# Designing a minibinder for a DUF433 domain-containing protein

The target is a DUF433 domain-containing protein.

Target sequence: MRCWRGSLASALRCRVIHCRIVADMASVQKSMRIRRETLRAIEQLGSEEGLDFSATANQLLEEAVRMRRCPGIVFTHGPSGRRATVAGTGLDVWEIVATYHGLGRSERRLRRAYDWLTEPQLRAALAYYAQYPDEVDARLRREASLSAASLERHHPALVVRARRPPRR

Starting binder sequence: EEYVVFSDDSGLILEKDEDTDKWYLYIIDNDEEYPFDLNELSEDNRDRVIALLKHIIRRKLDELIYQ

Predicted starting complex, target first:
């Protein structure tokens, strides 16, 4: 179905849907008062990450919303950027999901593999995946593309000296 | 198929043989390879060890790739 820029009647429905969809996909301007101390904290965080105010505020707001929707999830900064992490565990959501998939999506095997984690901690990871599958799947695809051949091509220093002879 | 390099002559290799579905860990120490057949572990212990090794290896690779 096409609700894009069509005839006048379609344009009105598509403009309403398009405006709602475009507003959801594109940024919108909203004025707000920010307490001075909070503003300074946001600016300092942005400076530390090389982000302007708008990018910093959007990141903080989105993460806060996600943490409210997904209890037990926090966001941490890593070498590849911001990551959803199960609070208190040191384990990223995508890692737990990758293990889950590798175990045939068996929650029982997952619990046994991570037997030092609580069931709520594992559930938090799976619930976050259910809410934000595109993000987690994108990370899983990136991780799956890291092969020995890909590392040799793009990061040869990481692979060349660690050649794996098949035996002794 | 994952690697971690500690130095020029040492590291860890976690590998799944796609033809047999068997898992192996190789410890490289002074260019010497020490193989460990992880499939000799119970299923639960193999799953635990693989999950922990993947986590350690991936953290190190992430640091090296994205510095």
């Amino acid at each position: 179905m096409r609700c894009w820029r069509g005839s006048l009647a379609s344009a009105l429905r598509c403009r309403v849907i398009h405006c709602r969809i475009v507003a959801d996909m594109a940024s919108v301007q909203k004025s707000m008062r920010i307490r001075r101390e909070t503003l300074r904290a946001i600016e300092q965080l942005g400076s530390e990450e090389g982000l302007d105010f708008s990018a910093t505020a959007n990141q903080l707001l989105e993460e806060a919303v996600r943490m409210r929707r997904c209890p037990g999830i926090v966001f941490t900064h890593g070498p590849s950027g911001r990551r959803a992490t199960v609070a208190g565990t040191g384990l990223d959501v995508w890692e737990i999901v990758a293990t889950y998939h590798g175990l045939g999506r068996s929650e029982r095997r997952l619990r046994r593999a991570y037997d030092w984690l609580t069931e709520p901690q594992l559930r938090a990871a799976l619930a976050y995946y259910a809410q934000y599958p595109d993000e987690v799947d994108a990370r899983l695809r990136r991780e799956a593309s890291l092969s020995a051949a890909s590392l040799e091509r793009h990061h040869p220093a990481l692979v060349v000296r660690a050649r794996r002879p098949p035996r002794r | 198929e994952e690697y971690v390099v500690f130095s020029d002559d040492s590291g860890l290799i976690l590998e799944k043989d796609e033809d047999t579905d068997k898992w192996y860990l190789y410890i490289i120490d002074n260019d010497e390879e020490y193989p460990f057949d992880l499939n000799e572990l119970s299923e639960d212990n193999r799953d635990r060890v693989i999950a922990l090794l993947k986590h350690i290896i991936r953290r190190k690779l992430d640091e090296l790739i994205y510095q």

Every structure and binding outcome here is a computer prediction, not a measurement.

## Along the binder's helix

Does A51Q/Y66R push the binder's affinity up or down? Far down, by the prediction, so the starting sequence remains the working design. In the binder's helix, A51 rests against target Y114, and Y66 lies against target P79 and S80. The variant cannot be placed reliably on the target. Glutamine may crowd a small space, or arginine may be a poor substitute for a flat ring.

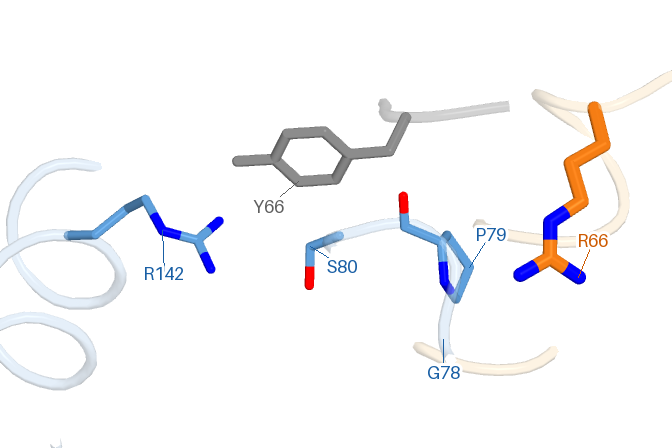
Y66R near target G78, P79, S80 and R142, with the variant laid onto the earlier design's pose, the old side chain gray, the new one orange and target residues blue. The close-ups each come from a single predicted structure, whose polar contacts are dashed; the text counts only contacts that most of the models share.

What does D8G/D47E mean for target engagement? Probably much weaker engagement, and both changes are dropped. Binder D8, in a loop, only grazes target R161, while D47, in the helix, touches target L103 and forms a salt bridge with R109. No dependable complex emerges for the variant. Glutamate keeps the charge, so its extra length may matter, though glycine could also loosen the loop.

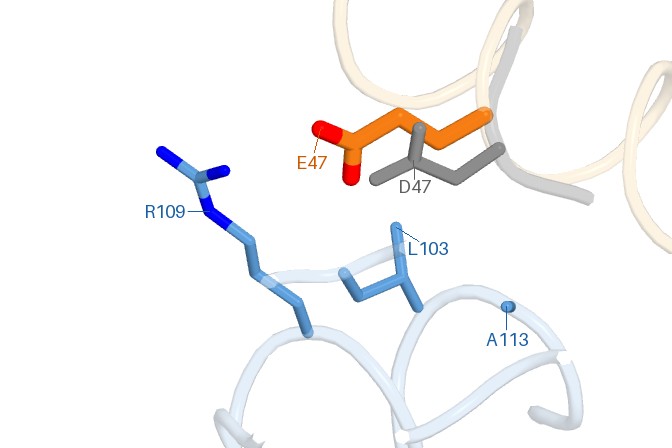
D47E with target L103, R109 and A113.

Does D8Q/D47E/L64M damage the interface? Yes, predicted binding suffers badly, and the working design stands. Binder L64 normally meets target L158, but this variant's contacts are again too uncertain to read. D47E is common to both setbacks, which casts suspicion on it, although both variants also remove D8.

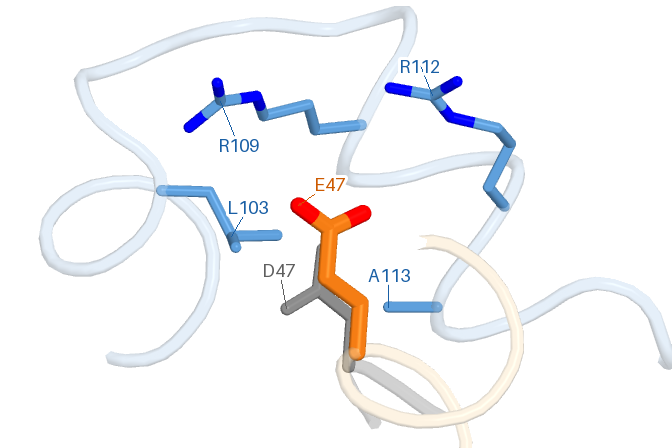
D47E with target L103, R109, R112 and A113.

Does I28Y/D62E raise or lower affinity? It raises predicted affinity, and this variant becomes the working design. Binder D62, late in the helix, touches target P79 and pairs with R139. E62 keeps those contacts, hydrogen-bonds to the backbone and side chain of target S80, and adds a salt bridge with R83. Longer reach plausibly explains the gain. Position 28, in the binder's third strand, makes no lasting contact either way at this stage, but its share cannot be separated out.

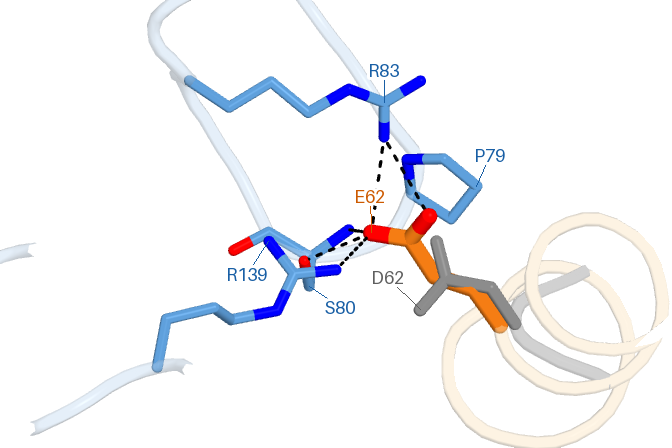
D62E with target P79, S80, R83 and R139.

What follows for target engagement from D31E/E62S? Probably far weaker engagement, so neither change is kept. Binder D31 sits in a loop clear of the target, whereas E62 links target S80, R83 and R139. The variant has no trustworthy placement. Serine is short and uncharged, making the loss of E62's salt bridges the likelier cause.

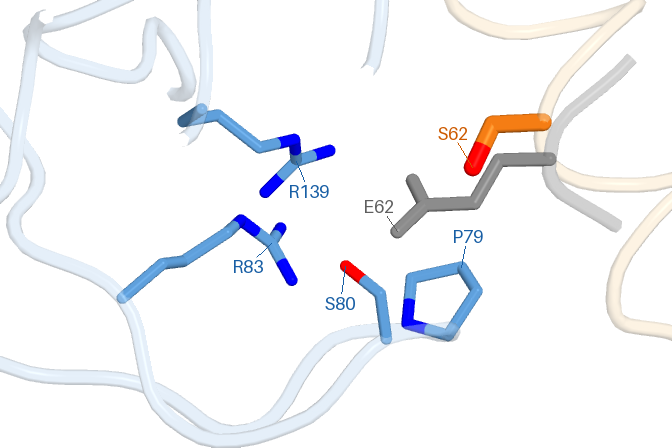
E62S with target P79, S80, R83 and R139.

## The sheet and the helix's early turns

Does F6R/R48K harm the interface? No, predicted binding holds about level, and the working design is unchanged. In the binder's first strand, R6 reaches target V160, where F6 had no regular partner. In the helix, K48 keeps R48's contact with target A113 and its salt bridge with D115, but trades a hydrogen bond to the R112 backbone for contact with W116. The binder also shifts on the target, and gains and losses may cancel.

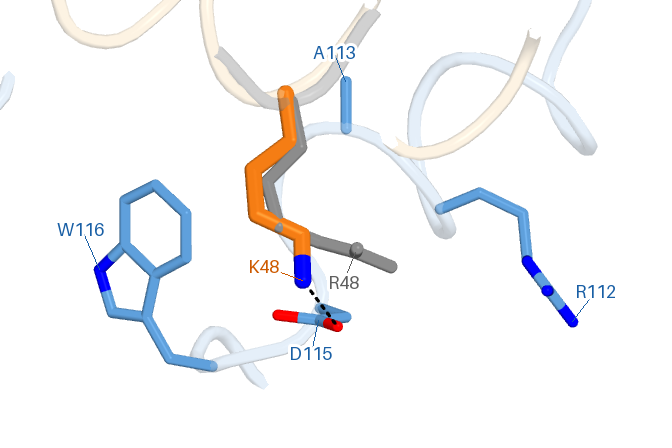
R48K with target R112, A113, D115 and W116.

Which way does E2K/D47L/E62D move affinity? Sharply down in the model, and the variant is set aside. Binder L47 touches target A113 instead of L103 and cannot pair with R109. D62 retains target P79 and a hydrogen bond to S80, but loses the salt bridges with R83 and R139. New contacts, including binder K2 with target A148 and binder E43 with target R112, apparently cannot make up for the lost charge pairs.

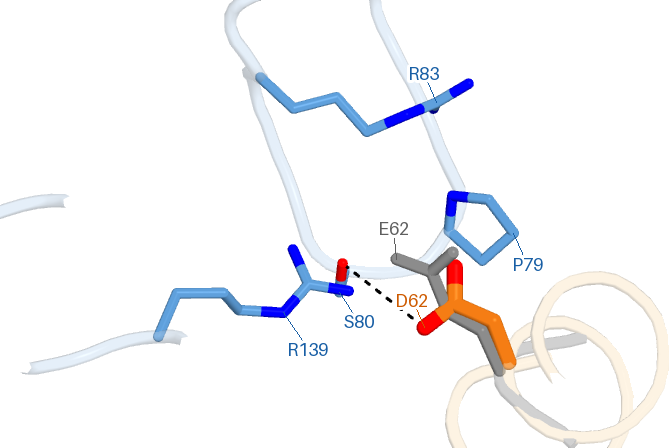
E62D with target P79, S80, R83 and R139.

How does E33V/L52K affect target engagement? Probably very little, so it is not adopted. In the binder's fourth strand, V33 meets target P165, whereas E33 only brushed R167, which now pairs with binder E15 and D17. In the helix, K52 lies against target W116 just as L52 did. Lysine's hydrocarbon stem can plausibly stand in for leucine beside an aromatic ring.

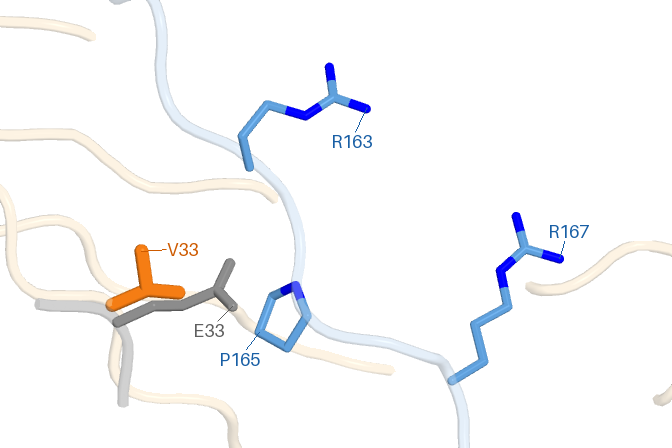
E33V with target R163, P165 and R167.

Does F6R/L52K hurt binding? Yes, binding likely suffers, and the working design stays. Binder R6 again touches target V160, K52 still meets target W116, and the binder settles in a different position. Each change has already appeared in a neutral variant, and these contacts do not explain why the pair does worse.

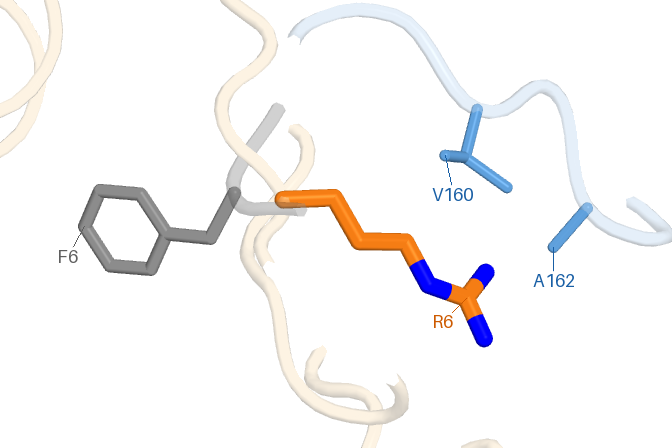
F6R with target V160 and A162.

## The strands and the target's tail

Does V4Q/F6R/R58Y send affinity up or down? Up, according to the prediction, and all three changes enter the working design. The binder repositions, and its first strand engages the target's tail. Q4 touches target V159 and hydrogen-bonds to the V160 backbone. R6 lies along target L158, V159 and V160, making a backbone-to-backbone hydrogen bond with L158 despite the like charge of target R161 nearby. Neither V4 nor F6 held such contacts.

In the helix, Y58 keeps R58's contact with target W94 but gives up its salt bridge and hydrogen bond with E143. Binder I13 gains target V160, and binder L61 gains target L151 and L158. Since F6R brought no improvement in its earlier pairings, the benefit may depend on Q4, Y58 or the combination.

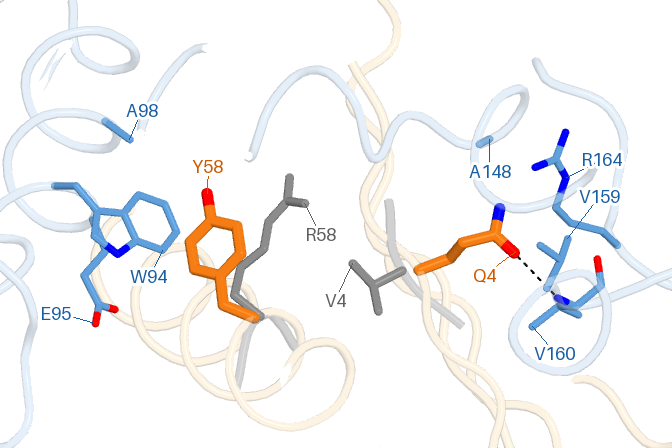
R58Y and V4Q with target W94, E95, A98, A148, V159, V160 and R164.

What is the consequence of I13V/E33D/E43T for target engagement? Probably no real change, and none of these is carried forward. In the binder's second strand, V13 keeps I13's contact with target V160 and adds R164. Binder D33 meets target P165, where E33 only skimmed R164. Early in the helix, T43 loses E43's salt bridge with target R109. That bridge may be dispensable, or a new one between binder E15 and target R164 may offset it.

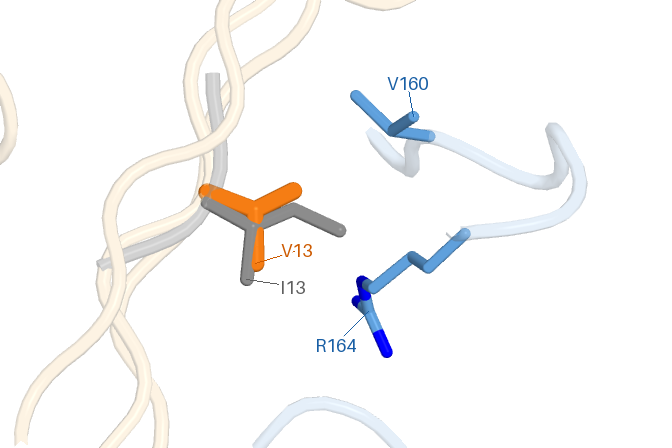
I13V with target V160 and R164.

## The helix face and the neighboring strands

Does R48K/L52K damage the interface? No, it likely benefits binding, and both lysines join the working design. Binder K48 preserves the contact with target A113 and the salt bridge with D115 while adding W116, which K52 touches as L52 did. Elsewhere, binder E33 gains target R164, and binder R59 loses its salt bridge with target E95. Two lysine stems may fit well around the tryptophan. Neither helped in its earlier variants, so the pairing or the changes adopted since may matter.

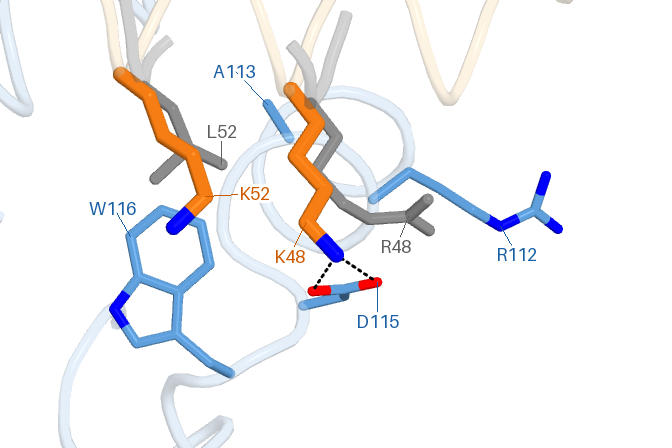
R48K and L52K with target R112, A113, D115 and W116.

Does I13V/E33V shift affinity up or down? Neither way, the model suggests, so the working design remains. Binder V13 touches target V160 and R164 just as I13 does. Binder V33 keeps target P165 but lacks E33's contact with R164. Both strand positions seem to tolerate a smaller side chain.

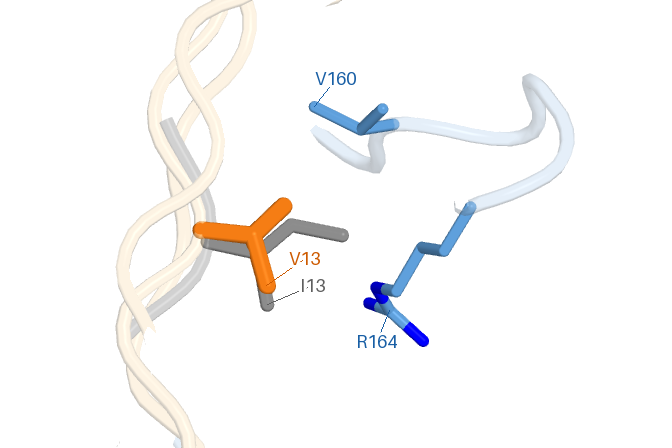
I13V with target V160 and R164.

What does L25Y/D47L do to target engagement? It probably weakens it greatly, and the variant is discarded. Position 25, in the binder's third strand, stays off the target with either residue. Binder L47 again exchanges target L103 and the R109 salt bridge for contact with A113, while binder I13 and E33 lose target R164. Every variant replacing D47 has fared much worse, suggesting that a short acid suits this spot, though that change never comes alone.

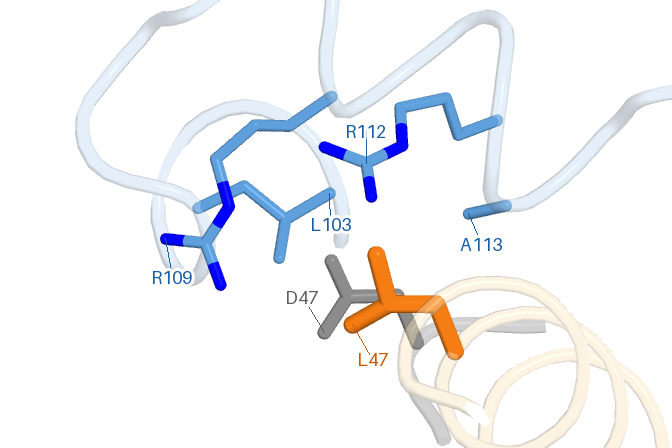
D47L with target L103, R109, R112 and A113.

Is Q4L/I65L harmful to the interface? Yes, predicted binding falls steeply, and neither change is retained. Near the helix's end, binder L65 keeps I65's contacts with target H155 and L158 and adds L146. Binder L4, however, only grazes the target and loses Q4's hydrogen bond to the V160 backbone. Binder R6 also loses its backbone bond with target L158, and binder I13 parts from target V160. A loosened grip on the tail is the likelier explanation.

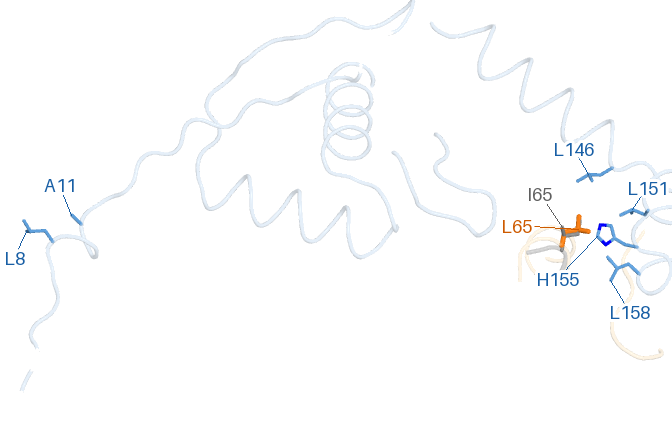
I65L with target L8, A11, L146, L151, H155 and L158.

Does Y3P/P35E/A51V take affinity up or down? A long way down in the prediction, leaving the working design as it is. Binder V51 extends A51's contact with target Y114 to T99, A113 and W116, and binder E35 newly brushes target P165. Position 3 stays off the target, but its neighbor Q4 loses target V159 and V160. Proline lacks a backbone NH and may distort the first strand, or valine may crowd the helix face.

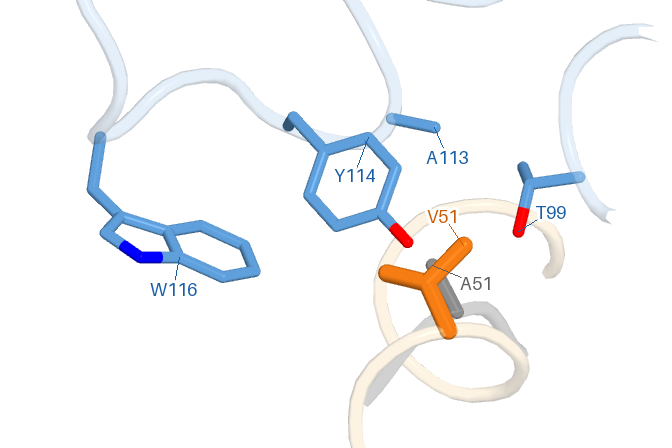
A51V with target T99, A113, Y114 and W116.

## What this target wants from a binder

The best design carries V4Q/F6R/I28Y/R48K/L52K/R58Y/D62E. It is predicted to bind far better than the start, with a confidently modelled interface.

Final binder sequence: EEYQVRSDDSGLILEKDEDTDKWYLYIYDNDEEYPFDLNELSEDNRDKVIAKLKHIIYRKLEELIYQ

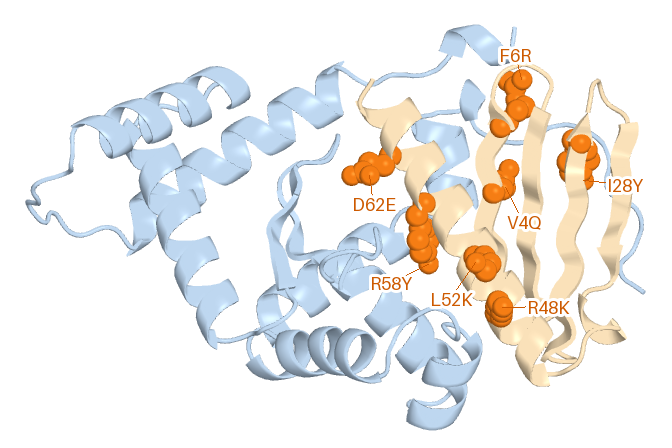
The whole final complex, with the target pale blue, the binder pale orange and side chains that differ from the start as orange spheres.

The predictions favor a binder helix with acids of the right length: a short D47 beside target L103 and R109, and a longer E62 reaching target S80 and R83. Between them, they favor lysines at 48 and 52 around target W116, a small A51 against target Y114, and an aromatic Y58 beside target W94. Binder H55 hydrogen-bonds to target E95. At the helix's end, nonpolar L61, L64 and I65 gather around target L158, while Y66 covers target P79 and S80.

They also favor a sheet that holds the target's tail. Binder Q4 and R6 hydrogen-bond to its backbone, I13 and Y28 meet target V160 and R164, and acidic E2, E15 and D17 pair with the tail's arginines. Binder positions 13, 33 and 43 appear to accept the substitutions tried.

The predictions argue against replacing D47, shortening E62, enlarging A51, or disturbing the first strand with P3 or L4. Each warning comes from variants with several changes, so it is an inference about a position rather than an isolated effect.